User: The starting design is an 89-residue minibinder against a phage tail assembly protein. How does it sit on its target?

Target: MANEVSGAAGATSTSRVFELERPFEYRGARYHSLTAREPKVRDLREFLKNVDRDSIAAMEKVLSNLTEVDEKIIAEMSIPDFAVMKKWFEGFLKPMISDSED

Starting design: GPTKAELRRMLRAAERRYERVRQRARPVKRRYFRALAKYEARVAAGLNDEETRRIRRLARRLLKKLITLALQRLAIFDIMLAIVVAINS

The two are predicted to dock like this:
């Protein structure tokens, strides 16, 4: 009986659980944490493709894909909780500009 | 500390800077994805000649510039959020 799919996405990467400082409800569901997979190169490229139109919407979209939670739900996060996830994602972008020879 | 009127002026200035960076990023984005597409097509055709390597180097330079501009906009957004929090405090 296959009743849960887990661990498949984490063969070489780790998921990160974000405990929300301010849990929230959206359409009858309560959100107290979000679990995000680490971005792949395609996630970074998709973000870069979208960011020039609306950088916040692009961030919401990439976080939605990484957490598998709808963009509308991501948009209901408190600003501090959103900022934590945003800073985490930015950490994957920064090395790409500081280490061009590697 | 600054008045709410001063904070609102700072917010509008940050919004203008955000838009200026956004406009700078648009041609870099177009050039990057065009160069990337050309590189990928040449690799798919089995090429690893000097032209293919030159396109790869161009795409790499454009990618760094595009990321830099994206991080600048994200940093301006952090400033805008801090100002909004200050206005509402």
């Amino acid at each position: 009986m296959a009743n849960e799919v887990s661990g498949a996405a984490g063969a070489t990467s780790t998921s990160r659980v974000f405990e929300l400082e301010r849990p929230f409800e959206y359409r009858g569901a309560r959100y107290h944490s979000l679990t995000a997979r680490e971005p792949k190169v395609r996630d970074l490229r998709e973000f870069l493709k979208n960011v020039d139109r609306d950088s916040i919407a692009a961030m919401e979209k990439v976080l939605s894909n990484l957490t598998e939670v709808d963009e509308k739900i991501i948009a209901e996060m408190s600003i501090p909780d959103f900022a934590v996830m945003k800073k985490w994602f930015e950490g994957f972008l920064k090395p790409m500009i500081s280490d061009s020879e590697d | 500390g600054p008045t709410k009127a001063e904070l609102r002026r700072m917010l509008r200035a940050a919004e203008r800077r955000y838009e200026r960076v956004r406009q700078r990023a648009r041609p870099v984005k177009r050039r990057y994805f065009r160069a990337l597409a050309k590189y990928e097509a040449r690799v798919a055709a089995g090429l690893n000649d000097e032209e293919t390597r030159r396109i790869r180097r161009l795409a790499r330079r454009l990618l760094k510039k595009l990321i830099t501009l994206a991080l600048q906009r994200l940093a301006i957004f952090d400033i805008m959020l801090a100002i909004v929090v200050a206005i509402n405090s």

Model: All structures and binding outcomes here are computed predictions, not measurements. The binder lays two helices across a helical surface of the target. The first makes many polar contacts, including salt bridges from its Lys29 and Glu40 to target Asp52 and Arg45, respectively. The second presents mostly hydrophobic side chains, with Ile67, Leu71 and Leu74 covering a target patch that includes Phe47, Leu48, Met59 and Leu93.

User: Each step is compared with the parent, the best design so far. What happens with valine in place of Leu71 and histidine in place of Phe77?

Model: Leu71 rests against target Glu90, Leu93 and Lys94, and Phe77 against target Ile56. Predicted binding is reduced, so the parent stays. Val71 touches target Lys94 and Ile97, while His77 meets Ile56 and Lys86. Poorer hydrophobic coverage may be responsible, though either replacement could carry the cost.

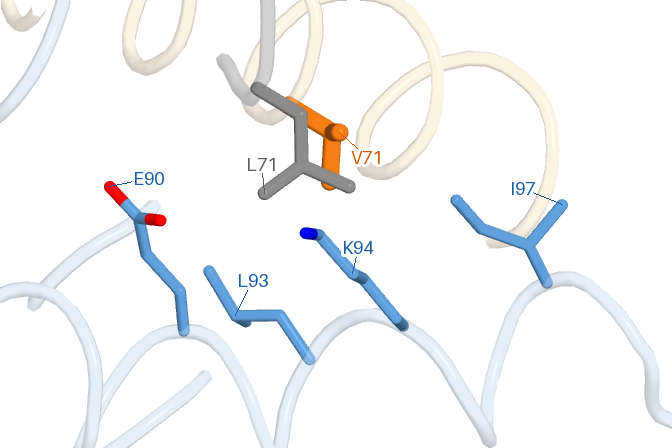
Valine in place of Leu71, with the old side chain gray, the new one orange, and target Glu90, Leu93, Lys94 and Ile97 blue. Throughout, dashed lines are the polar contacts of just the one model drawn; the discussion ignores those that don't recur across predictions.

User: What about leucine in place of Tyr18 and tryptophan in place of Lys64?

Model: Tyr18 hydrogen-bonds to target Ser55, and Lys64 leans on target Ile97. The pair is expected to hurt and is dropped. Leu18 only grazes Ser55, while Trp64 keeps the Ile97 contact. Their separate effects are unresolved.

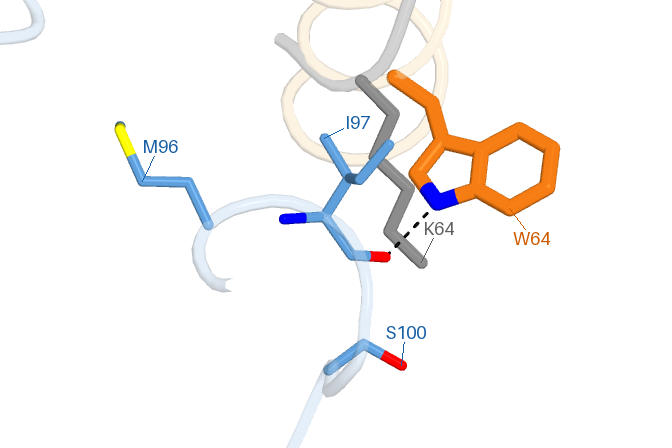
Tryptophan in place of Lys64, near target Met96, Ile97 and Ser100.

User: And leucine in place of Lys64, with isoleucine in place of Leu74?

Model: Lys64 touches target Ile97, while Leu74 nestles among target Phe47, Met59, Lys86 and Glu90. Predicted affinity is far lower, and the parent stands. The model finds no reliable placement for this binder, so contacts cannot explain the loss.

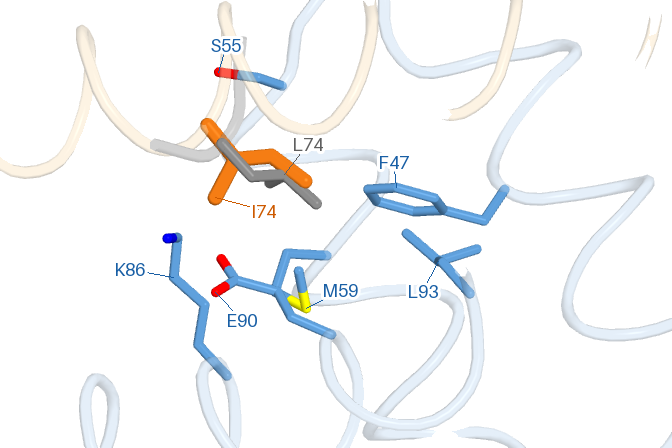
Isoleucine in place of Leu74, with target Phe47, Met59, Lys86 and Glu90.

User: What does serine in place of Lys64 do alone?

Model: The lysine's partner is again target Ile97. Predicted binding is essentially unchanged, and lysine stays. Ser64 still touches Ile97 and hydrogen-bonds to its backbone, suggesting that neither length nor positive charge is essential here.

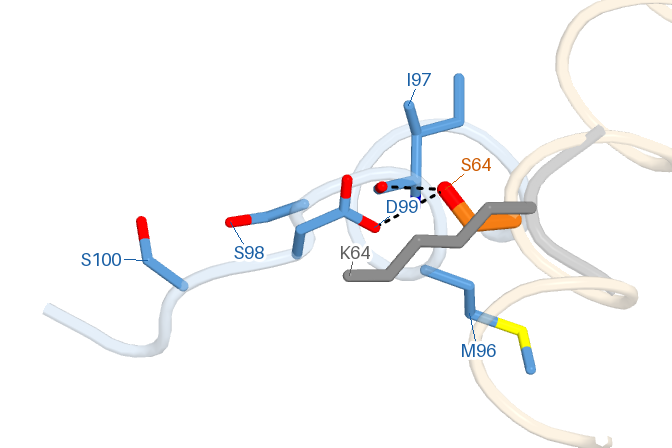
Serine in place of Lys64, beside target Met96 through Ser100.

User: How about valine in place of Glu40 and tyrosine in place of Leu74?

Model: Glu40 pairs with target Arg45, and Leu74 occupies the site by target Phe47 and Met59. The combination is predicted to be tolerated, but is not adopted. Val40 loses the salt bridge. Tyr74 keeps leucine's neighbours, adds target Val51 and hydrogen-bonds to the backbone of target Ser55. The site apparently has room for a ring, although gains and losses could be cancelling.

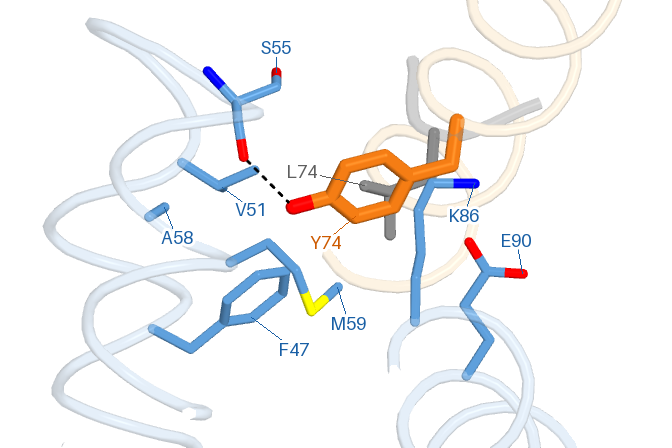
Tyrosine in place of Leu74, among target Phe47, Val51, Ser55 and Met59.

User: What about lysine in place of Glu40?

Model: This reverses the charge that pairs with target Arg45. Predicted affinity is about the same, and Glu40 remains. Lys40 puts a positive charge near the arginine with no evident penalty, so the salt bridge probably contributes little.

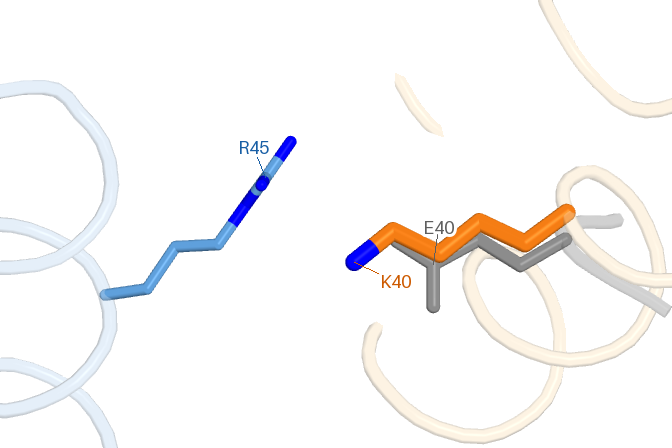
Lysine in place of Glu40, near target Arg45.

User: And glutamine in place of Tyr18?

Model: Tyr18 hydrogen-bonds to both the backbone and side chain of target Ser55. Predicted binding is improved, and this becomes the parent. Gln18 hardly reaches Ser55, so the contacts do not explain the gain, but tyrosine's hydrogen bonds appear dispensable.

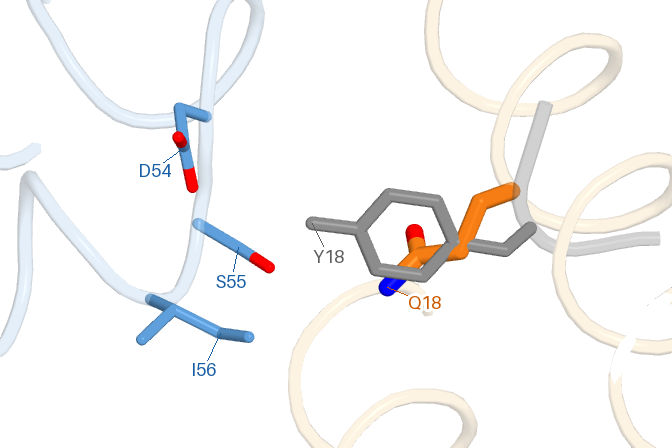
Glutamine in place of Tyr18, beside target Asp54, Ser55 and Ile56.

User: What follows from lysine in place of Arg57?

Model: Arg57 has no lasting contact with the target. Predicted binding is unchanged, as is the parent. Lys57 also finds no stable partner, consistent with a position outside the main interface.

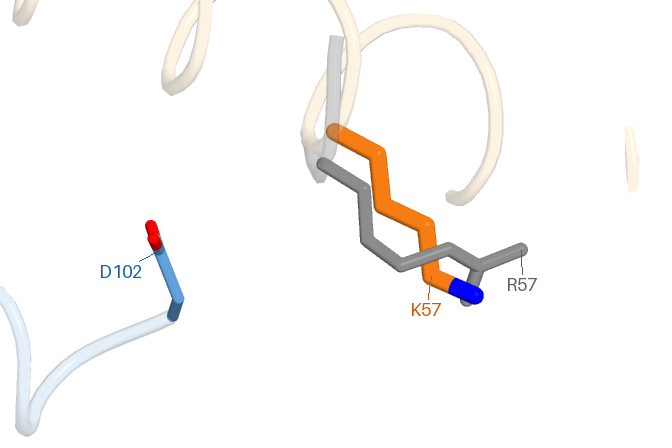
Lysine in place of Arg57, with target Asp102.

User: And alanine in place of Arg22?

Model: Arg22 lies against target Asp52 and hydrogen-bonds to its backbone. The replacement is predicted to be tolerated, without being kept. Ala22 still touches Asp52, and binder Arg26 gains a salt bridge to it, perhaps compensating for the lost bond.

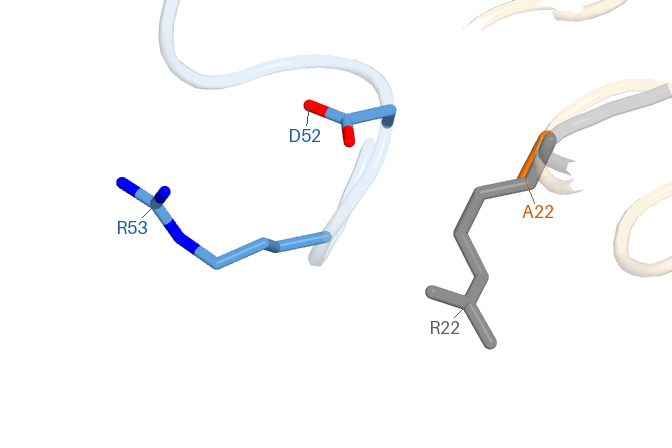
Alanine in place of Arg22, near target Asp52 and Arg53.

User: What about lysine in place of Arg26?

Model: In this parent, Arg26 only brushes target Asp52. Predicted affinity holds level, and arginine stays. Lys26 makes similarly faint contact and carries the same charge, which probably explains the neutral result.

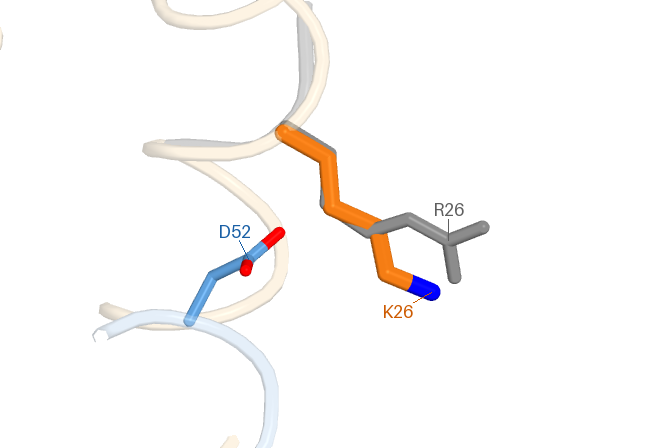
Lysine in place of Arg26, near target Asp52.

User: How does methionine in place of Leu74 fare?

Model: Leu74 contacts target Phe47, Met59, Lys86 and Glu90. This step is expected neither to help nor to hurt, so leucine remains. Met74 trades Met59 for target Ser55 and retains the others. A flexible hydrophobic chain seems able to fill the site comparably.

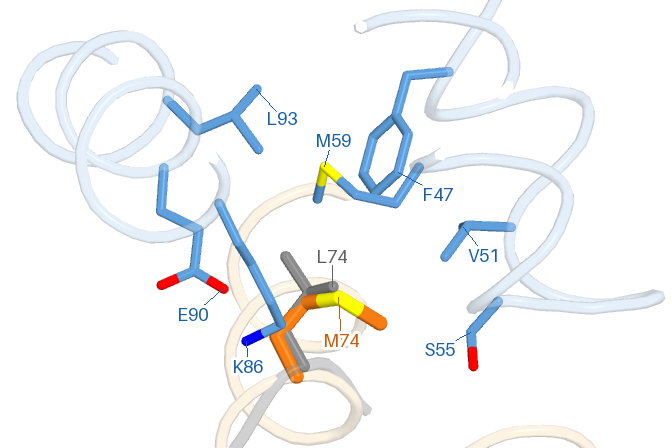
Methionine in place of Leu74, among target Phe47, Ser55, Met59 and Lys86.

User: And asparagine in place of Arg60?

Model: Arg60 skims Glu101 and Asp102 at the target's end. Predicted binding is about the same, and the parent is retained. Asn60 has no consistent partner, suggesting that this acidic tail offers little grip.

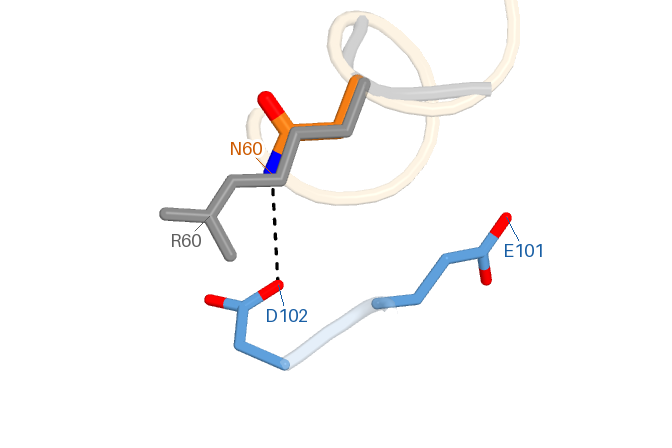
Asparagine in place of Arg60, with target Glu101 and Asp102.

User: What happens with aspartate in place of Leu36 and glutamate in place of Leu74?

Model: Leu36 rests on target Arg45, and Leu74 sits by target Phe47 and Met59. The pair is predicted to be damaging and is discarded. Asp36 forms a salt bridge with Arg45 as binder Glu40 loses its own. Glu74 bonds to target Ser55 and Lys86, but leaves Met59 and lies near the target's negative Glu90. Burying that charge may cost more than the bonds return, though Asp36 could also contribute.

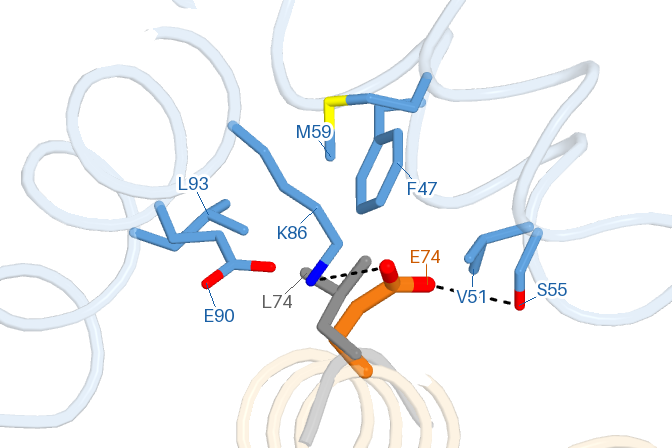
Glutamate in place of Leu74, among target Phe47, Ser55, Lys86 and Glu90.

User: And glutamine in place of Leu74, alone?

Model: Leucine supplies hydrophobic contact with target Phe47 and Met59. Predicted affinity is lower, so it stays. Gln74 hydrogen-bonds to target Ser55 and Lys86 but loses Met59. Methionine loses that contact too without penalty, so the likelier problem is a polar amide giving up water to enter a greasy site.

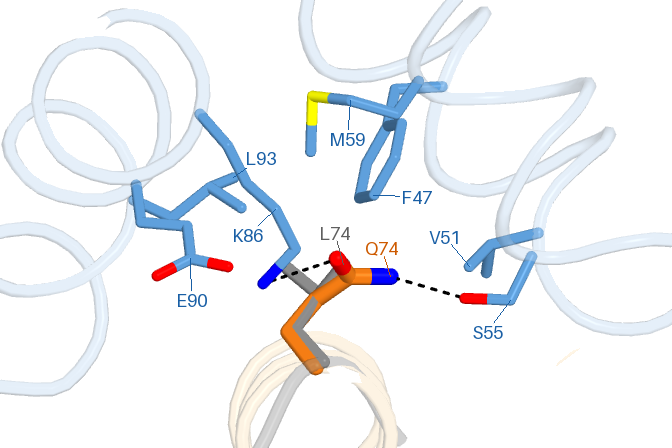
Glutamine in place of Leu74, among target Phe47, Ser55, Met59 and Lys86.

User: What about leucine in place of Phe77?

Model: In this parent, Phe77 touches target Ile56, Phe82 and Lys86. The replacement is predicted to be advantageous and joins Gln18 in the new parent. Leu77 contacts target Ser55, Ile56 and Lys86, while binder Leu81 now reaches Phe82. A smaller side chain that remains hydrophobic may let the helix settle more snugly.

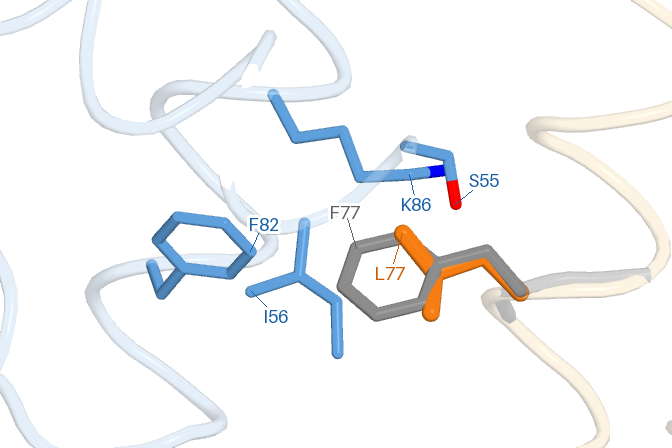
Leucine in place of Phe77, beside target Ser55, Ile56, Phe82 and Lys86.

User: How about glutamine in place of Lys29 and isoleucine in place of Leu66?

Model: Lys29 forms a salt bridge with target Asp52 and hydrogen-bonds to the backbone of target Lys49; Leu66 touches target Leu48. Predicted binding is reduced, and neither is kept. Gln29 bonds to the Leu48 backbone instead, and Ile66 still touches Leu48. Binder Tyr32 and Arg73 also lose hydrogen bonds. The missing salt bridge is a plausible cause, but this step does not isolate it.

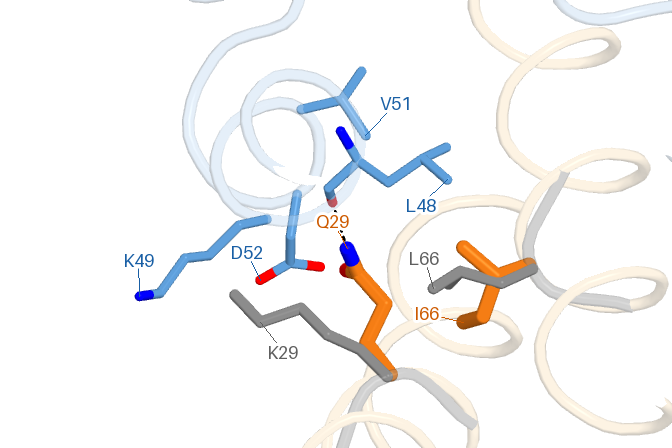
Glutamine in place of Lys29 and isoleucine in place of Leu66, near target Leu48, Lys49, Val51 and Asp52.

User: And leucine in place of Glu15, with isoleucine in place of Arg73?

Model: Glu15 has no regular target partner. Arg73 lies on target Asp52 and hydrogen-bonds to the backbone there and at Val51. Predicted affinity is higher, and both pass into the parent. Leu15 stays off the interface, Ile73 rests on Val51, and binder Gln18 and Arg26 gain hydrogen bonds to target Ser55 and Asp52, respectively. Hydrophobic contact at Val51 may help, but Leu15 could also act through the binder's own fold.

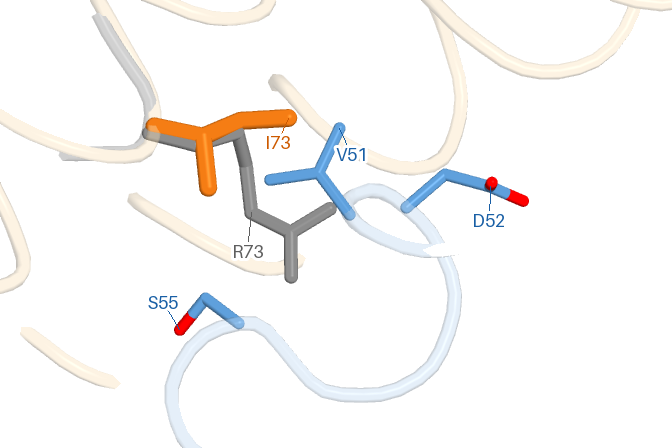
Isoleucine in place of Arg73, beside target Val51, Asp52 and Ser55.

User: What about tyrosine in place of Phe33 and glycine in place of Ile67?

Model: Phe33 lies along target Arg45 and Lys49, while Ile67 fits among target Leu48, Leu93, Met96 and Ile97. This step is expected to hurt, leaving the parent intact. Tyr33 keeps Lys49 and bonds to the Arg45 backbone, but Gly67 scarcely reaches the target. Glycine probably leaves a gap and loosens the helix, although its effect is not separated from tyrosine's.

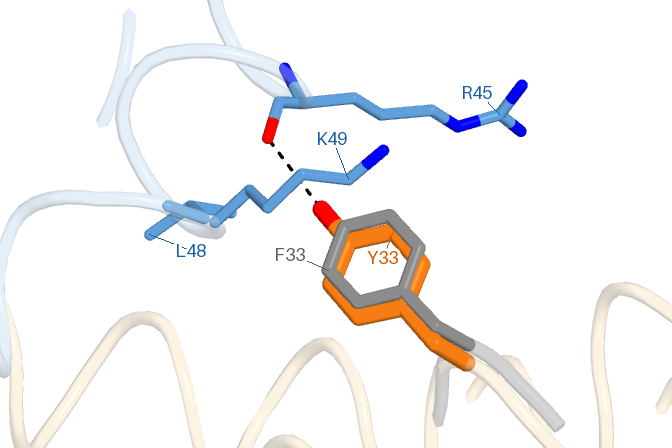
Tyrosine in place of Phe33, near target Arg45, Leu48 and Lys49.

User: And alanine in place of Arg22, with glutamine in place of Leu81?

Model: Arg22 touches target Asp52, and Leu81 meets target Ile79 and Phe82. Predicted binding is effectively unchanged, so the parent stays. Both new residues keep those partners, suggesting that these positions are fairly permissive.

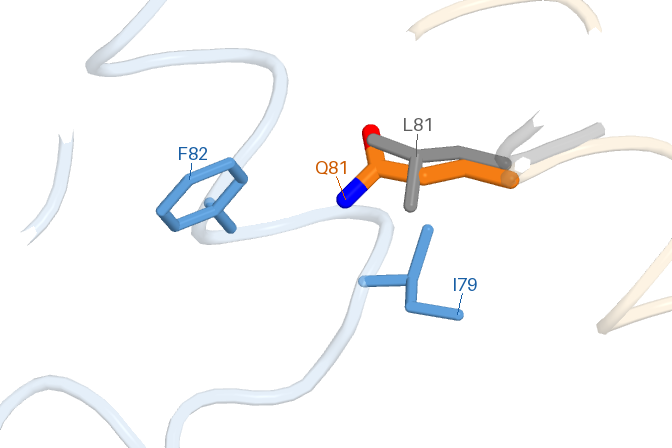
Glutamine in place of Leu81, beside target Ile79 and Phe82.

User: Which design comes out best overall?

Model: It is the one carrying Leu15, Gln18, Ile73 and Leu77. Its predicted binding is greatly improved over the start, and its interface is modelled with confidence.

Final design: GPTKAELRRMLRAALRRQERVRQRARPVKRRYFRALAKYEARVAAGLNDEETRRIRRLARRLLKKLITLALQILAILDIMLAIVVAINS

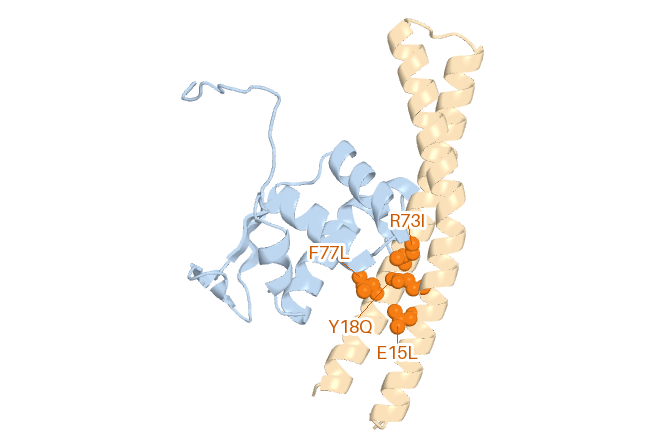
The final complex, with the target pale blue, the binder pale orange, and side chains that differ from the start as orange spheres.

User: What does this target want from a binder?

Model: The predictions favor a hydrophobic face on the binder's second helix. Position 74, facing target Phe47 and Met59, suits leucine or methionine and perhaps tyrosine. Position 77, by target Ile56, prefers leucine to phenylalanine. Paired replacements more tentatively support Ile67 and Leu71 over target Leu93, and Ile73 against target Val51, together with Leu15.

On the first helix, they favor glutamine over tyrosine at 18 and probably a positive Lys29 opposite target Asp52. Binder positions 22, 26, 40, 57, 60 and 64 each tolerate the single replacement tried.

The clearest thing to avoid is a polar side chain like glutamine at 74, even when it adds hydrogen bonds. Glutamate or isoleucine there, and glycine at 67, are also suspect, though each lowers predicted affinity in the company of another replacement and is never tried alone.